Antibody Fv substitutions against a DUF1488 family protein

The target was a DUF1488 family protein from Sphingomonas gei.

Target sequence: MTADQLEIDTRSVFDNIDARQVEFEAEVDGDDYQFAVQYSVLEALTGEAPDGDAEIKFNQMIDAVKDASLAALSRDSDREIIVVSENDLDQ

Starting Fv, numbered sequentially along each chain: VH: EVQLVQSGRGLVRPGGSLRLSCAASGFTIGRESMSWVRQGPGMGLEWVSTISRFGGSTYYVDSVKGRFTISRDNSKDTLFLHMTSLRAEDTAVYYCAKESSVDDGDDRIKSWGQGTLVTVSS VL: DIVMTQSPSTLSASVGDRVTITCRASQSISEYLAWYQQKPGKAPKLLMYKASILHTGVPSRFSGSGSGTEFTLTISSLQTDDFATYYCQKIFSIPLTFGPGTKVEIK

Here is the predicted structure of the unmutated complex.
Amino acid sequence: MTADQLEIDTRSVFDNIDARQVEFEAEVDGDDYQFAVQYSVLEALTGEAPDGDAEIKFNQMIDAVKDASLAALSRDSDREIIVVSENDLDQ
Amino acid sequence: EVQLVQSGRGLVRPGGSLRLSCAASGFTIGRESMSWVRQGPGMGLEWVSTISRFGGSTYYVDSVKGRFTISRDNSKDTLFLHMTSLRAEDTAVYYCAKESSVDDGDDRIKSWGQGTLVTVSS
Amino acid sequence: DIVMTQSPSTLSASVGDRVTITCRASQSISEYLAWYQQKPGKAPKLLMYKASILHTGVPSRFSGSGSGTEFTLTISSLQTDDFATYYCQKIFSIPLTFGPGTKVEIK
Repeated sequence: MTADQLEIDTRSVFDNIDARQVEFEAEVDGDDYQFAVQYSVLEALTGEAPDGDAEIKFNQMIDAVKDASLAALSRDSDREIIVVSENDLDQ
Repeated sequence: EVQLVQSGRGLVRPGGSLRLSCAASGFTIGRESMSWVRQGPGMGLEWVSTISRFGGSTYYVDSVKGRFTISRDNSKDTLFLHMTSLRAEDTAVYYCAKESSVDDGDDRIKSWGQGTLVTVSS
Repeated sequence: DIVMTQSPSTLSASVGDRVTITCRASQSISEYLAWYQQKPGKAPKLLMYKASILHTGVPSRFSGSGSGTEFTLTISSLQTDDFATYYCQKIFSIPLTFGPGTKVEIK
């Protein structure tokens, strides 16, 4: 149910190929945040590195991405962009 | 009940400007994503612009970027589309629309206004 | 950019017919697709979202299926109220592109 506490603005979802991350805005507890989910997170979740399909992998694993994003926010809420890395995955 | 009541028809010359309005009732406009969708004569539907419920971020189809501005006045529950540098190909019926834009994966346009005809001609 | 196409562009059918309309996306859009019905002179109405979920109040003769790049809308037994133009739309992320439409006409 931690995934239900983060509401993604689906219009904001953007595959930043050059930075190798999927970027998005989301609301947590009434506050807006910017997130960047690294490709390595999507690879860890799906078993395949993104290759032109990072948004598809993001959508496939959206609940896990929301959970990892909340973990990343809890770890470091002071950044302008909250970077979600493999360290934020629940092992 | 949700209602969207749009401004009346507009006639402008090429290069001109026009502001469309859409008055909302039955919901708080600032808490919802809102869109404009247009339909040219005998043509299909074209998404034009969205204003997000998240921080008021705005999005546009490429053909109108830099010319059109979506905005809202939350005190009056009114959505606007400010159109400038209008071209003949902007001639269309413009619909305002209430979206459901949440991360439950069911984004869609739930409610539509009655439409406003905009004619751009000499 | 994702291109949305629909087939057929026009379909002639009789009351009681089973009607199938196809929508294709140039890249996978997962299941993020909506269907709309529009009658002449009227605003569109939502029929379905997330490819297969029927909007409240839409008759059960309408059904949808598909994911990825190919989607279908089926009307199991066409009624007089169903003669209209049908549009698919990519939803979720921008651009929120519509298909070109399929007109269902009386035969």

All structures and binding outcomes here were computed, and would need to be confirmed by experiment.

1. Heavy-chain Glu99→Ala gave a large predicted loss against the starting design. This CDR-H3 glutamate had formed a salt bridge with target Arg11, and with alanine no reliable complex could be modelled. The arginine probably needed the opposite charge at this position, which a methyl group could not supply.

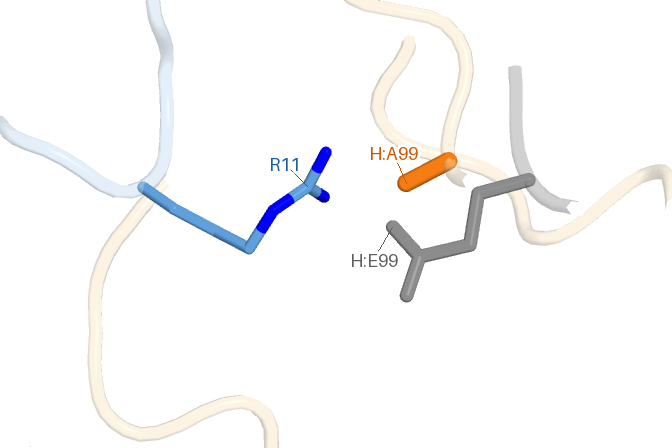
Heavy-chain Glu99→Ala beside target Arg11, with the old side chain in gray, the new one in orange and the target residue in blue. Here and below, any dashes link polar atoms that lie close in one sampled model; the text counts only contacts that most of the models share.

2. Heavy-chain Val102→Tyr was superior to the starting design by the score and became the best design so far. Valine had made no steady target contact from CDR-H3, whereas tyrosine packed against target Glu7, plausibly through its longer reach. Heavy-chain Thr50, Arg53 and Phe54 also gained contacts with target Arg11, Asp9 and Glu25, respectively. Heavy-chain Tyr59 lost its hydrogen bond to target Asp9, and heavy-chain Asp107 lost some packing.

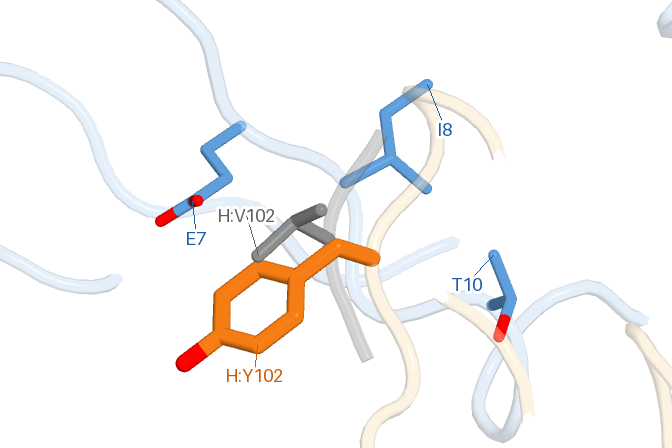
Heavy-chain Val102→Tyr with target Glu7, Ile8 and Thr10.

3. Light-chain Ser93→Gly was expected to reduce affinity relative to design 2. In CDR-L3, the serine's hydrogen bond to target Glu55 gave way to a bond between the glycine backbone and that of target Thr10. The heavy chain gained some contacts but lost others, including the hydrogen bond from its Asp103 to the target Ile8 backbone. The exchange apparently did not repay what was lost.

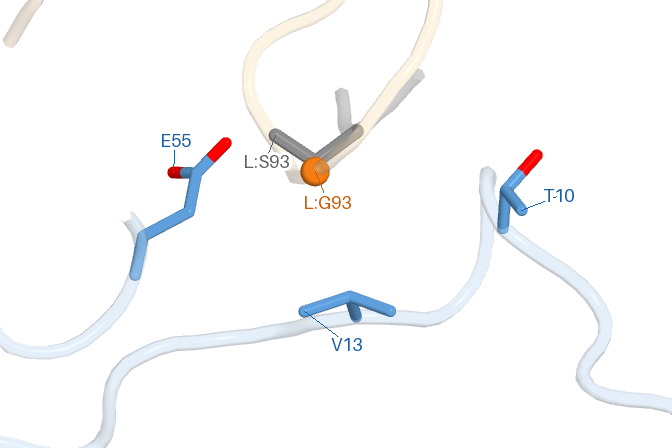
Light-chain Ser93→Gly with target Thr10, Val13 and Glu55.

4. Heavy-chain Tyr102→Asn with light-chain Tyr32→Arg was far inferior to design 2 by the score. The tyrosines had rested against target Glu7 and Asn59, respectively, and the new design could not be placed on the target with confidence. Loss of aromatic packing was a plausible cause, but the effects of the two substitutions could not be separated.

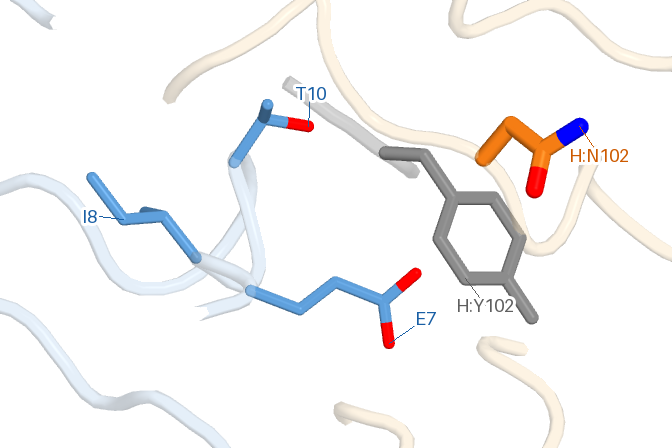
Heavy-chain Tyr102→Asn, laid onto the earlier design's pose, with target Glu7, Ile8 and Thr10.

5. Heavy-chain Phe54→Asn left predicted affinity essentially unchanged, and design 2 was retained. The CDR-H2 ring had lain across target Asp9, Glu25, Ala26, Glu27 and Asp32. Asparagine instead hydrogen-bonded to target Glu25 and Asp32, while heavy-chain Ser57 lost its bond to that same glutamate. On this acidic patch, polar bonds seemed a roughly even trade for aromatic packing.

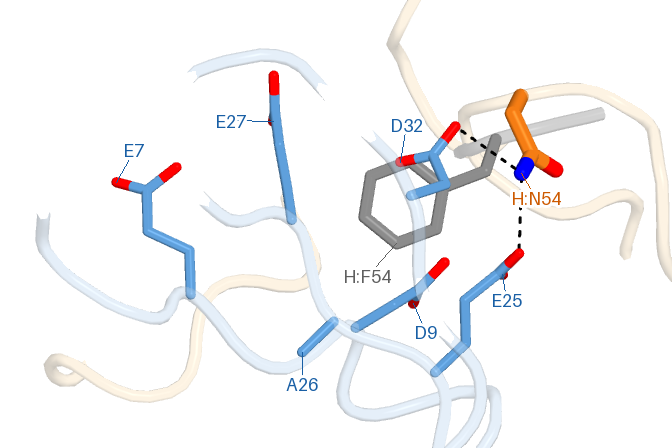
Heavy-chain Phe54→Asn with target Glu7, Asp9, Glu25, Ala26, Glu27 and Asp32.

6. Light-chain Phe92→Asp was expected to reduce affinity sharply from design 2. This CDR-L3 residue had packed against target Thr10, Val13, Asn59 and Ile62, with its backbone hydrogen-bonded to target Thr10 and Arg11. The aspartate design had no dependable binding orientation. A short, charged side chain was probably a poor fit for that partly hydrophobic surface.

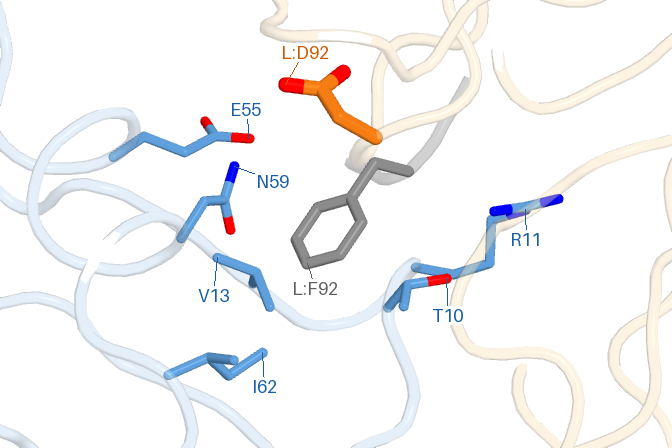
Light-chain Phe92→Asp, laid onto the earlier design's pose, with target Thr10, Arg11, Val13, Glu55, Asn59 and Ile62.

7. Heavy-chain Phe54→Val and Ser57→Lys together produced a predicted gain over design 2, and both were carried forward. Valine kept most of the ring's packing partners and made a backbone hydrogen bond to target Asp9. Where serine had hydrogen-bonded to target Glu25, lysine packed against it and formed a salt bridge. A positive charge in CDR-H2 plausibly suited the acidic patch, although neither substitution was tested alone.

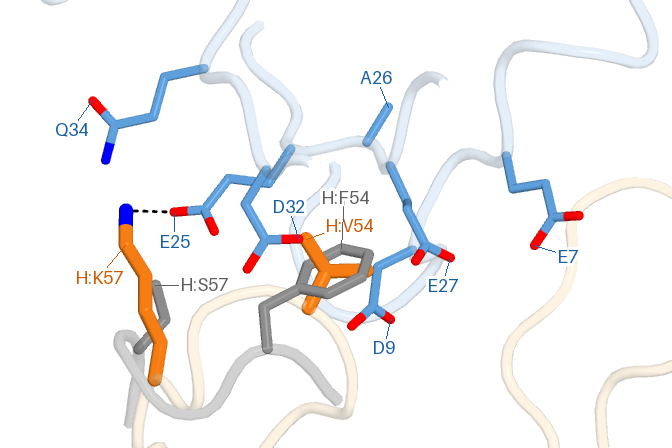
Heavy-chain Phe54→Val and Ser57→Lys with target residues including Asp9, Glu25, Ala26 and Asp32.

8. Light-chain Ser28→Gly with Ser93→Gly was inferior by the score to design 7, the best design so far. In CDR-L1, position 28 went from packing against target Ile56 to only grazing it. Light-chain position 93 again traded its bond to target Glu55 for a backbone bond to target Thr10, and the CDR-H2 contacts rearranged. Since Ser93→Gly had already been unfavorable alone, any cost of Ser28→Gly remained uncertain.

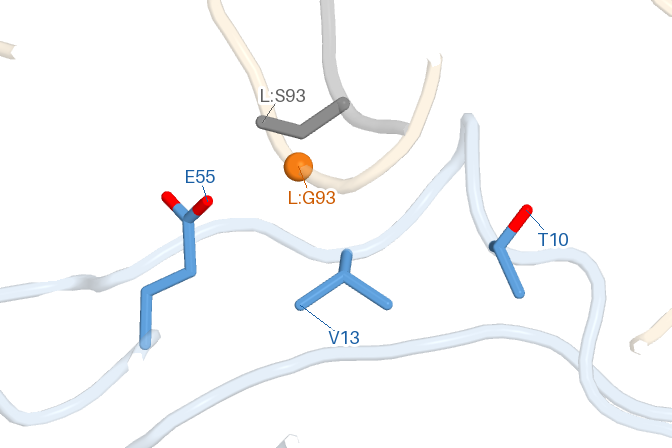
Light-chain Ser93→Gly near target Thr10, Val13 and Glu55.

9. Heavy-chain Glu99→Ala, this time made in design 7, brought a large predicted loss. The substitution removed the salt bridge to target Arg11, and no trustworthy complex emerged. The changes adopted in CDR-H2 and CDR-H3 evidently had not made this charge pair dispensable.

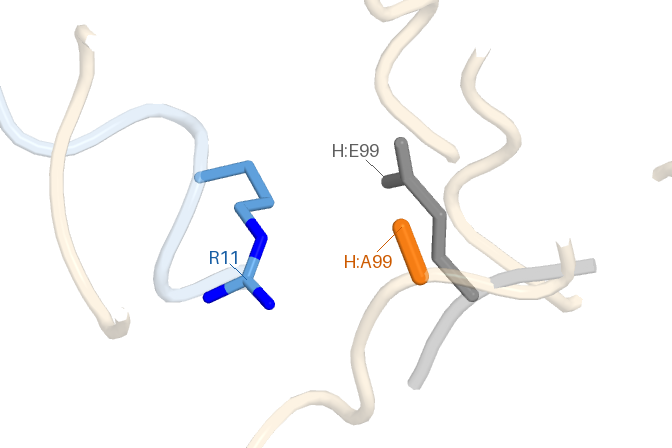
Heavy-chain Glu99→Ala with target Arg11.

10. Combining heavy-chain Lys57→Tyr with light-chain Tyr32→Lys was expected to reduce affinity greatly compared with design 7. The new tyrosine still packed against target Glu25 and added a hydrogen bond to target Gln34, but the salt bridge was gone. The new lysine scarcely reached target Asn59, and light-chain Phe92 lost its bond to the target Arg11 backbone. Either substitution, or both, could have been responsible.

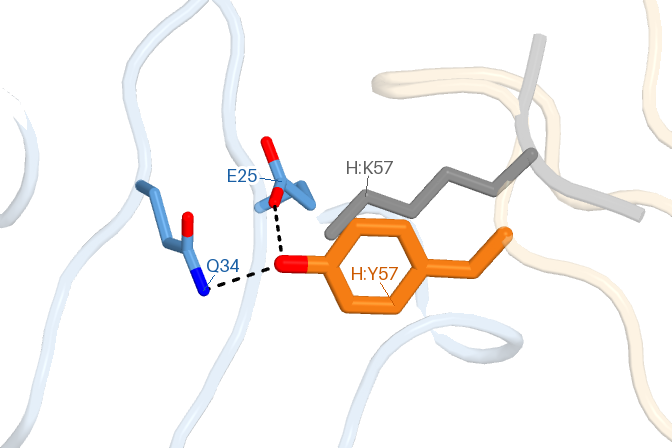
Heavy-chain Lys57→Tyr with target Glu25 and Gln34.

11. With heavy-chain Ser52→Leu, the design was far inferior to design 7 by the score. Serine had only brushed target Asp9 and Arg11, while leucine packed against target Arg11 and Ser12. However, heavy-chain Thr50 lost its packing against that arginine, and heavy-chain Arg53 lost hydrogen bonds to target Ile8 and Asp9. The added bulk may have pushed its CDR-H2 neighbors out of position.

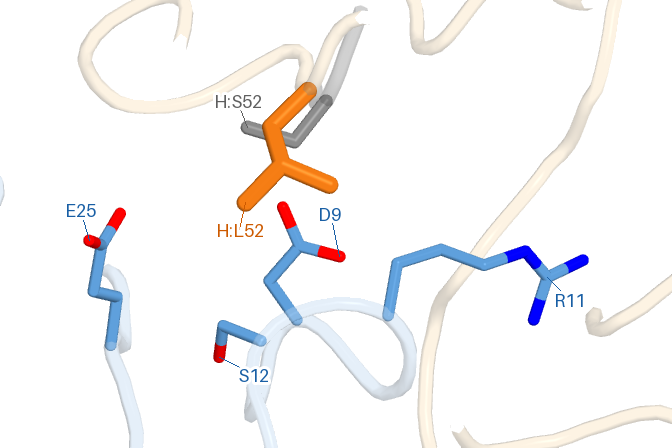
Heavy-chain Ser52→Leu with target Asp9, Arg11, Ser12 and Glu25.

12. Heavy-chain Tyr59→Trp led to a large predicted loss from design 7. The CDR-H2 tyrosine had made only marginal contact with target Arg11 and Ser12, yet the tryptophan design yielded no convincing bound structure. Those light contacts did not explain the size of the loss, though the larger ring may have lacked room.

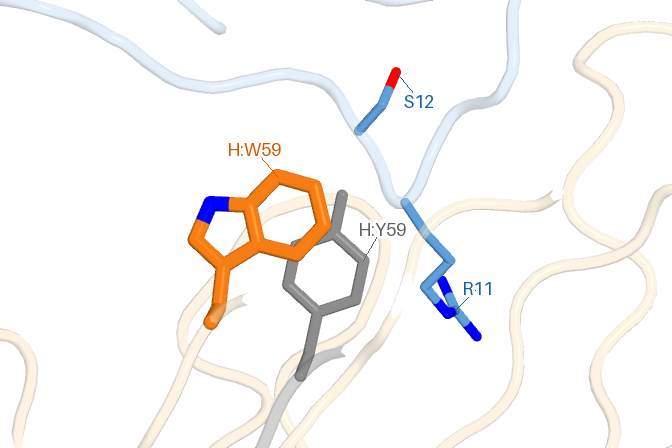
Heavy-chain Tyr59→Trp with target Arg11 and Ser12.

13. Light-chain Tyr32→Arg alone was expected to reduce affinity relative to design 7. At this CDR-L1 position, packing against target Asn59 became a hydrogen bond, and light-chain Ser30 bonded to the same asparagine. Light-chain Phe92 gained packing against target Phe58 but lost its bond to the target Arg11 backbone, as in design 10. That bond may have mattered more than the added contacts.

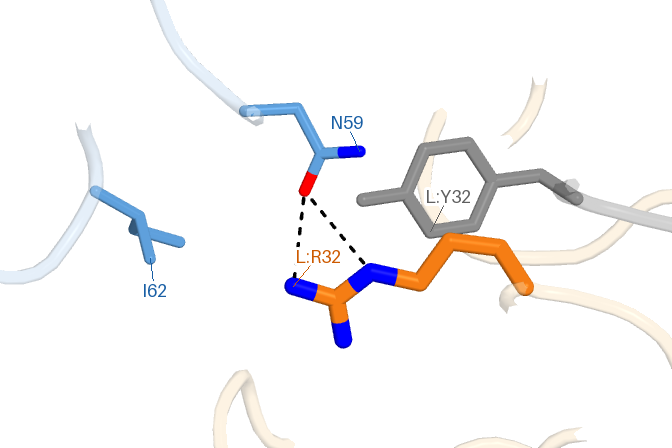
Light-chain Tyr32→Arg with target Asn59 and Ile62.

14. Heavy-chain Lys57→Glu together with light-chain Leu96→Tyr was far inferior to design 7 by the score. Lysine had paired with target Glu25, and the CDR-L3 leucine had packed against target Arg11. No reliable complex was obtained after the changes. Repulsion between the glutamates and crowding of the arginine were both plausible, but neither was isolated.

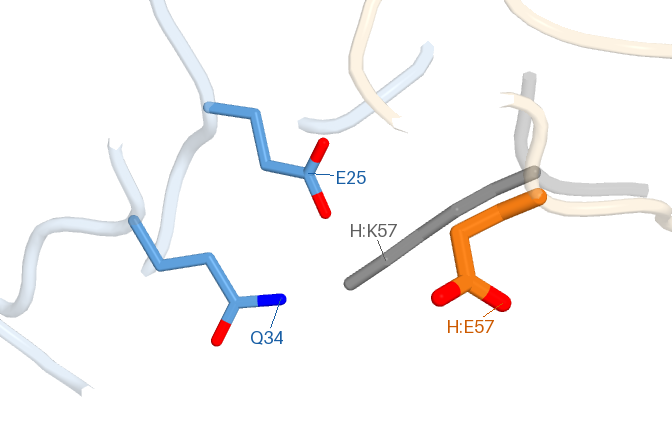
Heavy-chain Lys57→Glu, laid onto the earlier design's pose, with target Glu25 and Gln34.

15. Light-chain Ile91→Thr was expected to enhance affinity over design 7, making this the best design so far. Neither residue held a steady target contact from this CDR-L3 position, and light-chain Tyr32 lost its packing against target Asn59. The contacts therefore did not explain the gain. An indirect effect on the loop carrying light-chain Phe92 was one possibility.

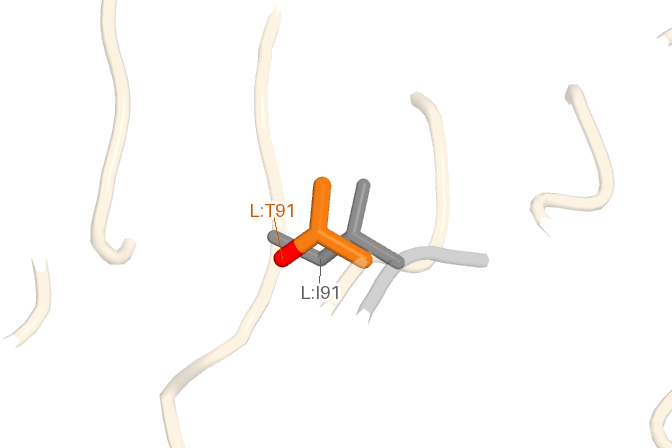
Light-chain Ile91→Thr, with no target residue close enough to be drawn.

16. Heavy-chain Asp103→Trp caused a large predicted loss against design 15. The CDR-H3 aspartate had formed a salt bridge with target Lys66, hydrogen-bonded to the target Ile8 backbone and packed against target Ile8, Ile62 and Lys66. With tryptophan, the binding mode could not be established. A bulky, neutral ring probably could not replace the carboxylate, even with hydrophobic residues nearby.

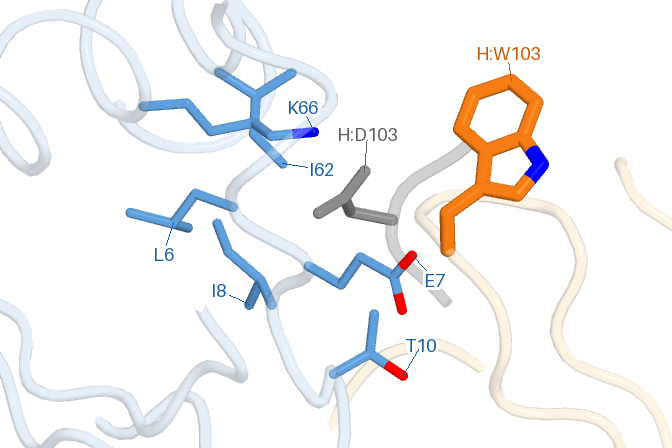
Heavy-chain Asp103→Trp, laid onto the earlier design's pose, with target residues including Ile8, Ile62 and Lys66.

17. Heavy-chain Arg31→Lys with Glu99→Ala was far inferior to design 15 by the score. The CDR-H1 arginine had only skimmed target Glu27, whereas the glutamate had paired with target Arg11. No credible complex was modelled. Glu99→Ala had done the same alone in designs 1 and 9, so it was probably sufficient here, and the effect of Arg31→Lys remained unknown.

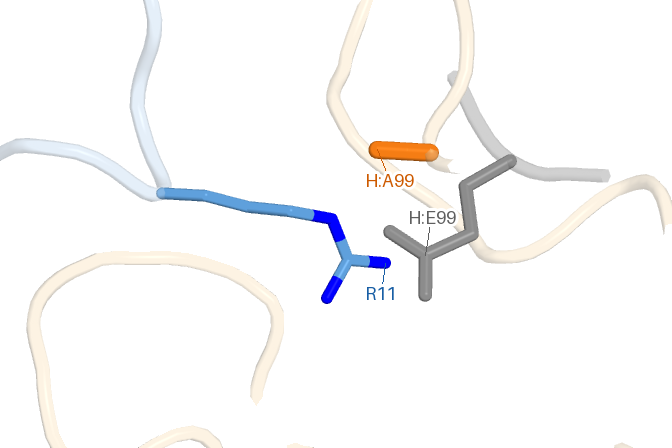
Heavy-chain Glu99→Ala next to target Arg11.

Design 15 was the best overall, and far superior to the starting design by the score. It carried heavy-chain Phe54→Val, Ser57→Lys and Val102→Tyr along with light-chain Ile91→Thr, and its interface was predicted with confidence.

Final sequence: VH: EVQLVQSGRGLVRPGGSLRLSCAASGFTIGRESMSWVRQGPGMGLEWVSTISRVGGKTYYVDSVKGRFTISRDNSKDTLFLHMTSLRAEDTAVYYCAKESSYDDGDDRIKSWGQGTLVTVSS VL: DIVMTQSPSTLSASVGDRVTITCRASQSISEYLAWYQQKPGKAPKLLMYKASILHTGVPSRFSGSGSGTEFTLTISSLQTDDFATYYCQKTFSIPLTFGPGTKVEIK

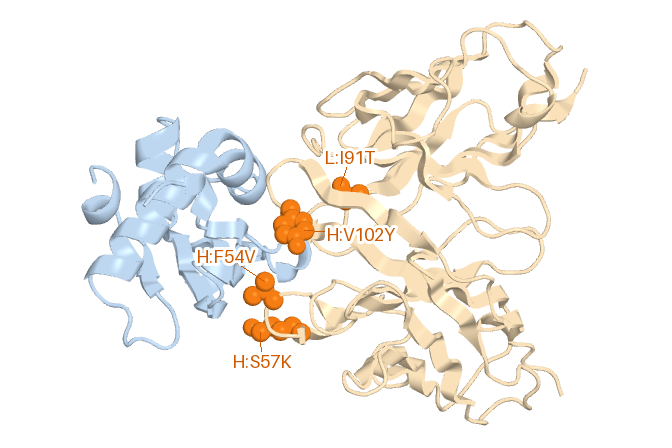
The whole final complex, with the target in pale blue, the binder in pale orange and side chains that differ from the start as orange spheres.

The predictions favored a binder that surrounded the target segment from Ile8 to Arg11 and matched the nearby charges. Acidic side chains suited heavy-chain positions 99 and 103, opposite target Arg11 and Lys66. Heavy-chain Asp107 also paired with that arginine, while heavy-chain Thr50 and Ser101 and light-chain Ile94 and Leu96 packed around it. An aromatic ring suited light-chain position 92, against target Val13, Phe58 and Ile62, and serine was preferred to glycine at light-chain position 93, opposite target Glu55.

At the acidic patch around target Glu25, the predictions favored heavy-chain Lys57 together with Val54, and position 54 did not appear to need a ring. They also preferred tyrosine at heavy-chain position 102 and threonine at light-chain position 91, although neither was among the final steady contacts. They weighed against removing the heavy-chain acids at 99 or 103, enlarging heavy-chain Ser52 or Tyr59, and placing aspartate at light-chain position 92 or arginine at light-chain position 32.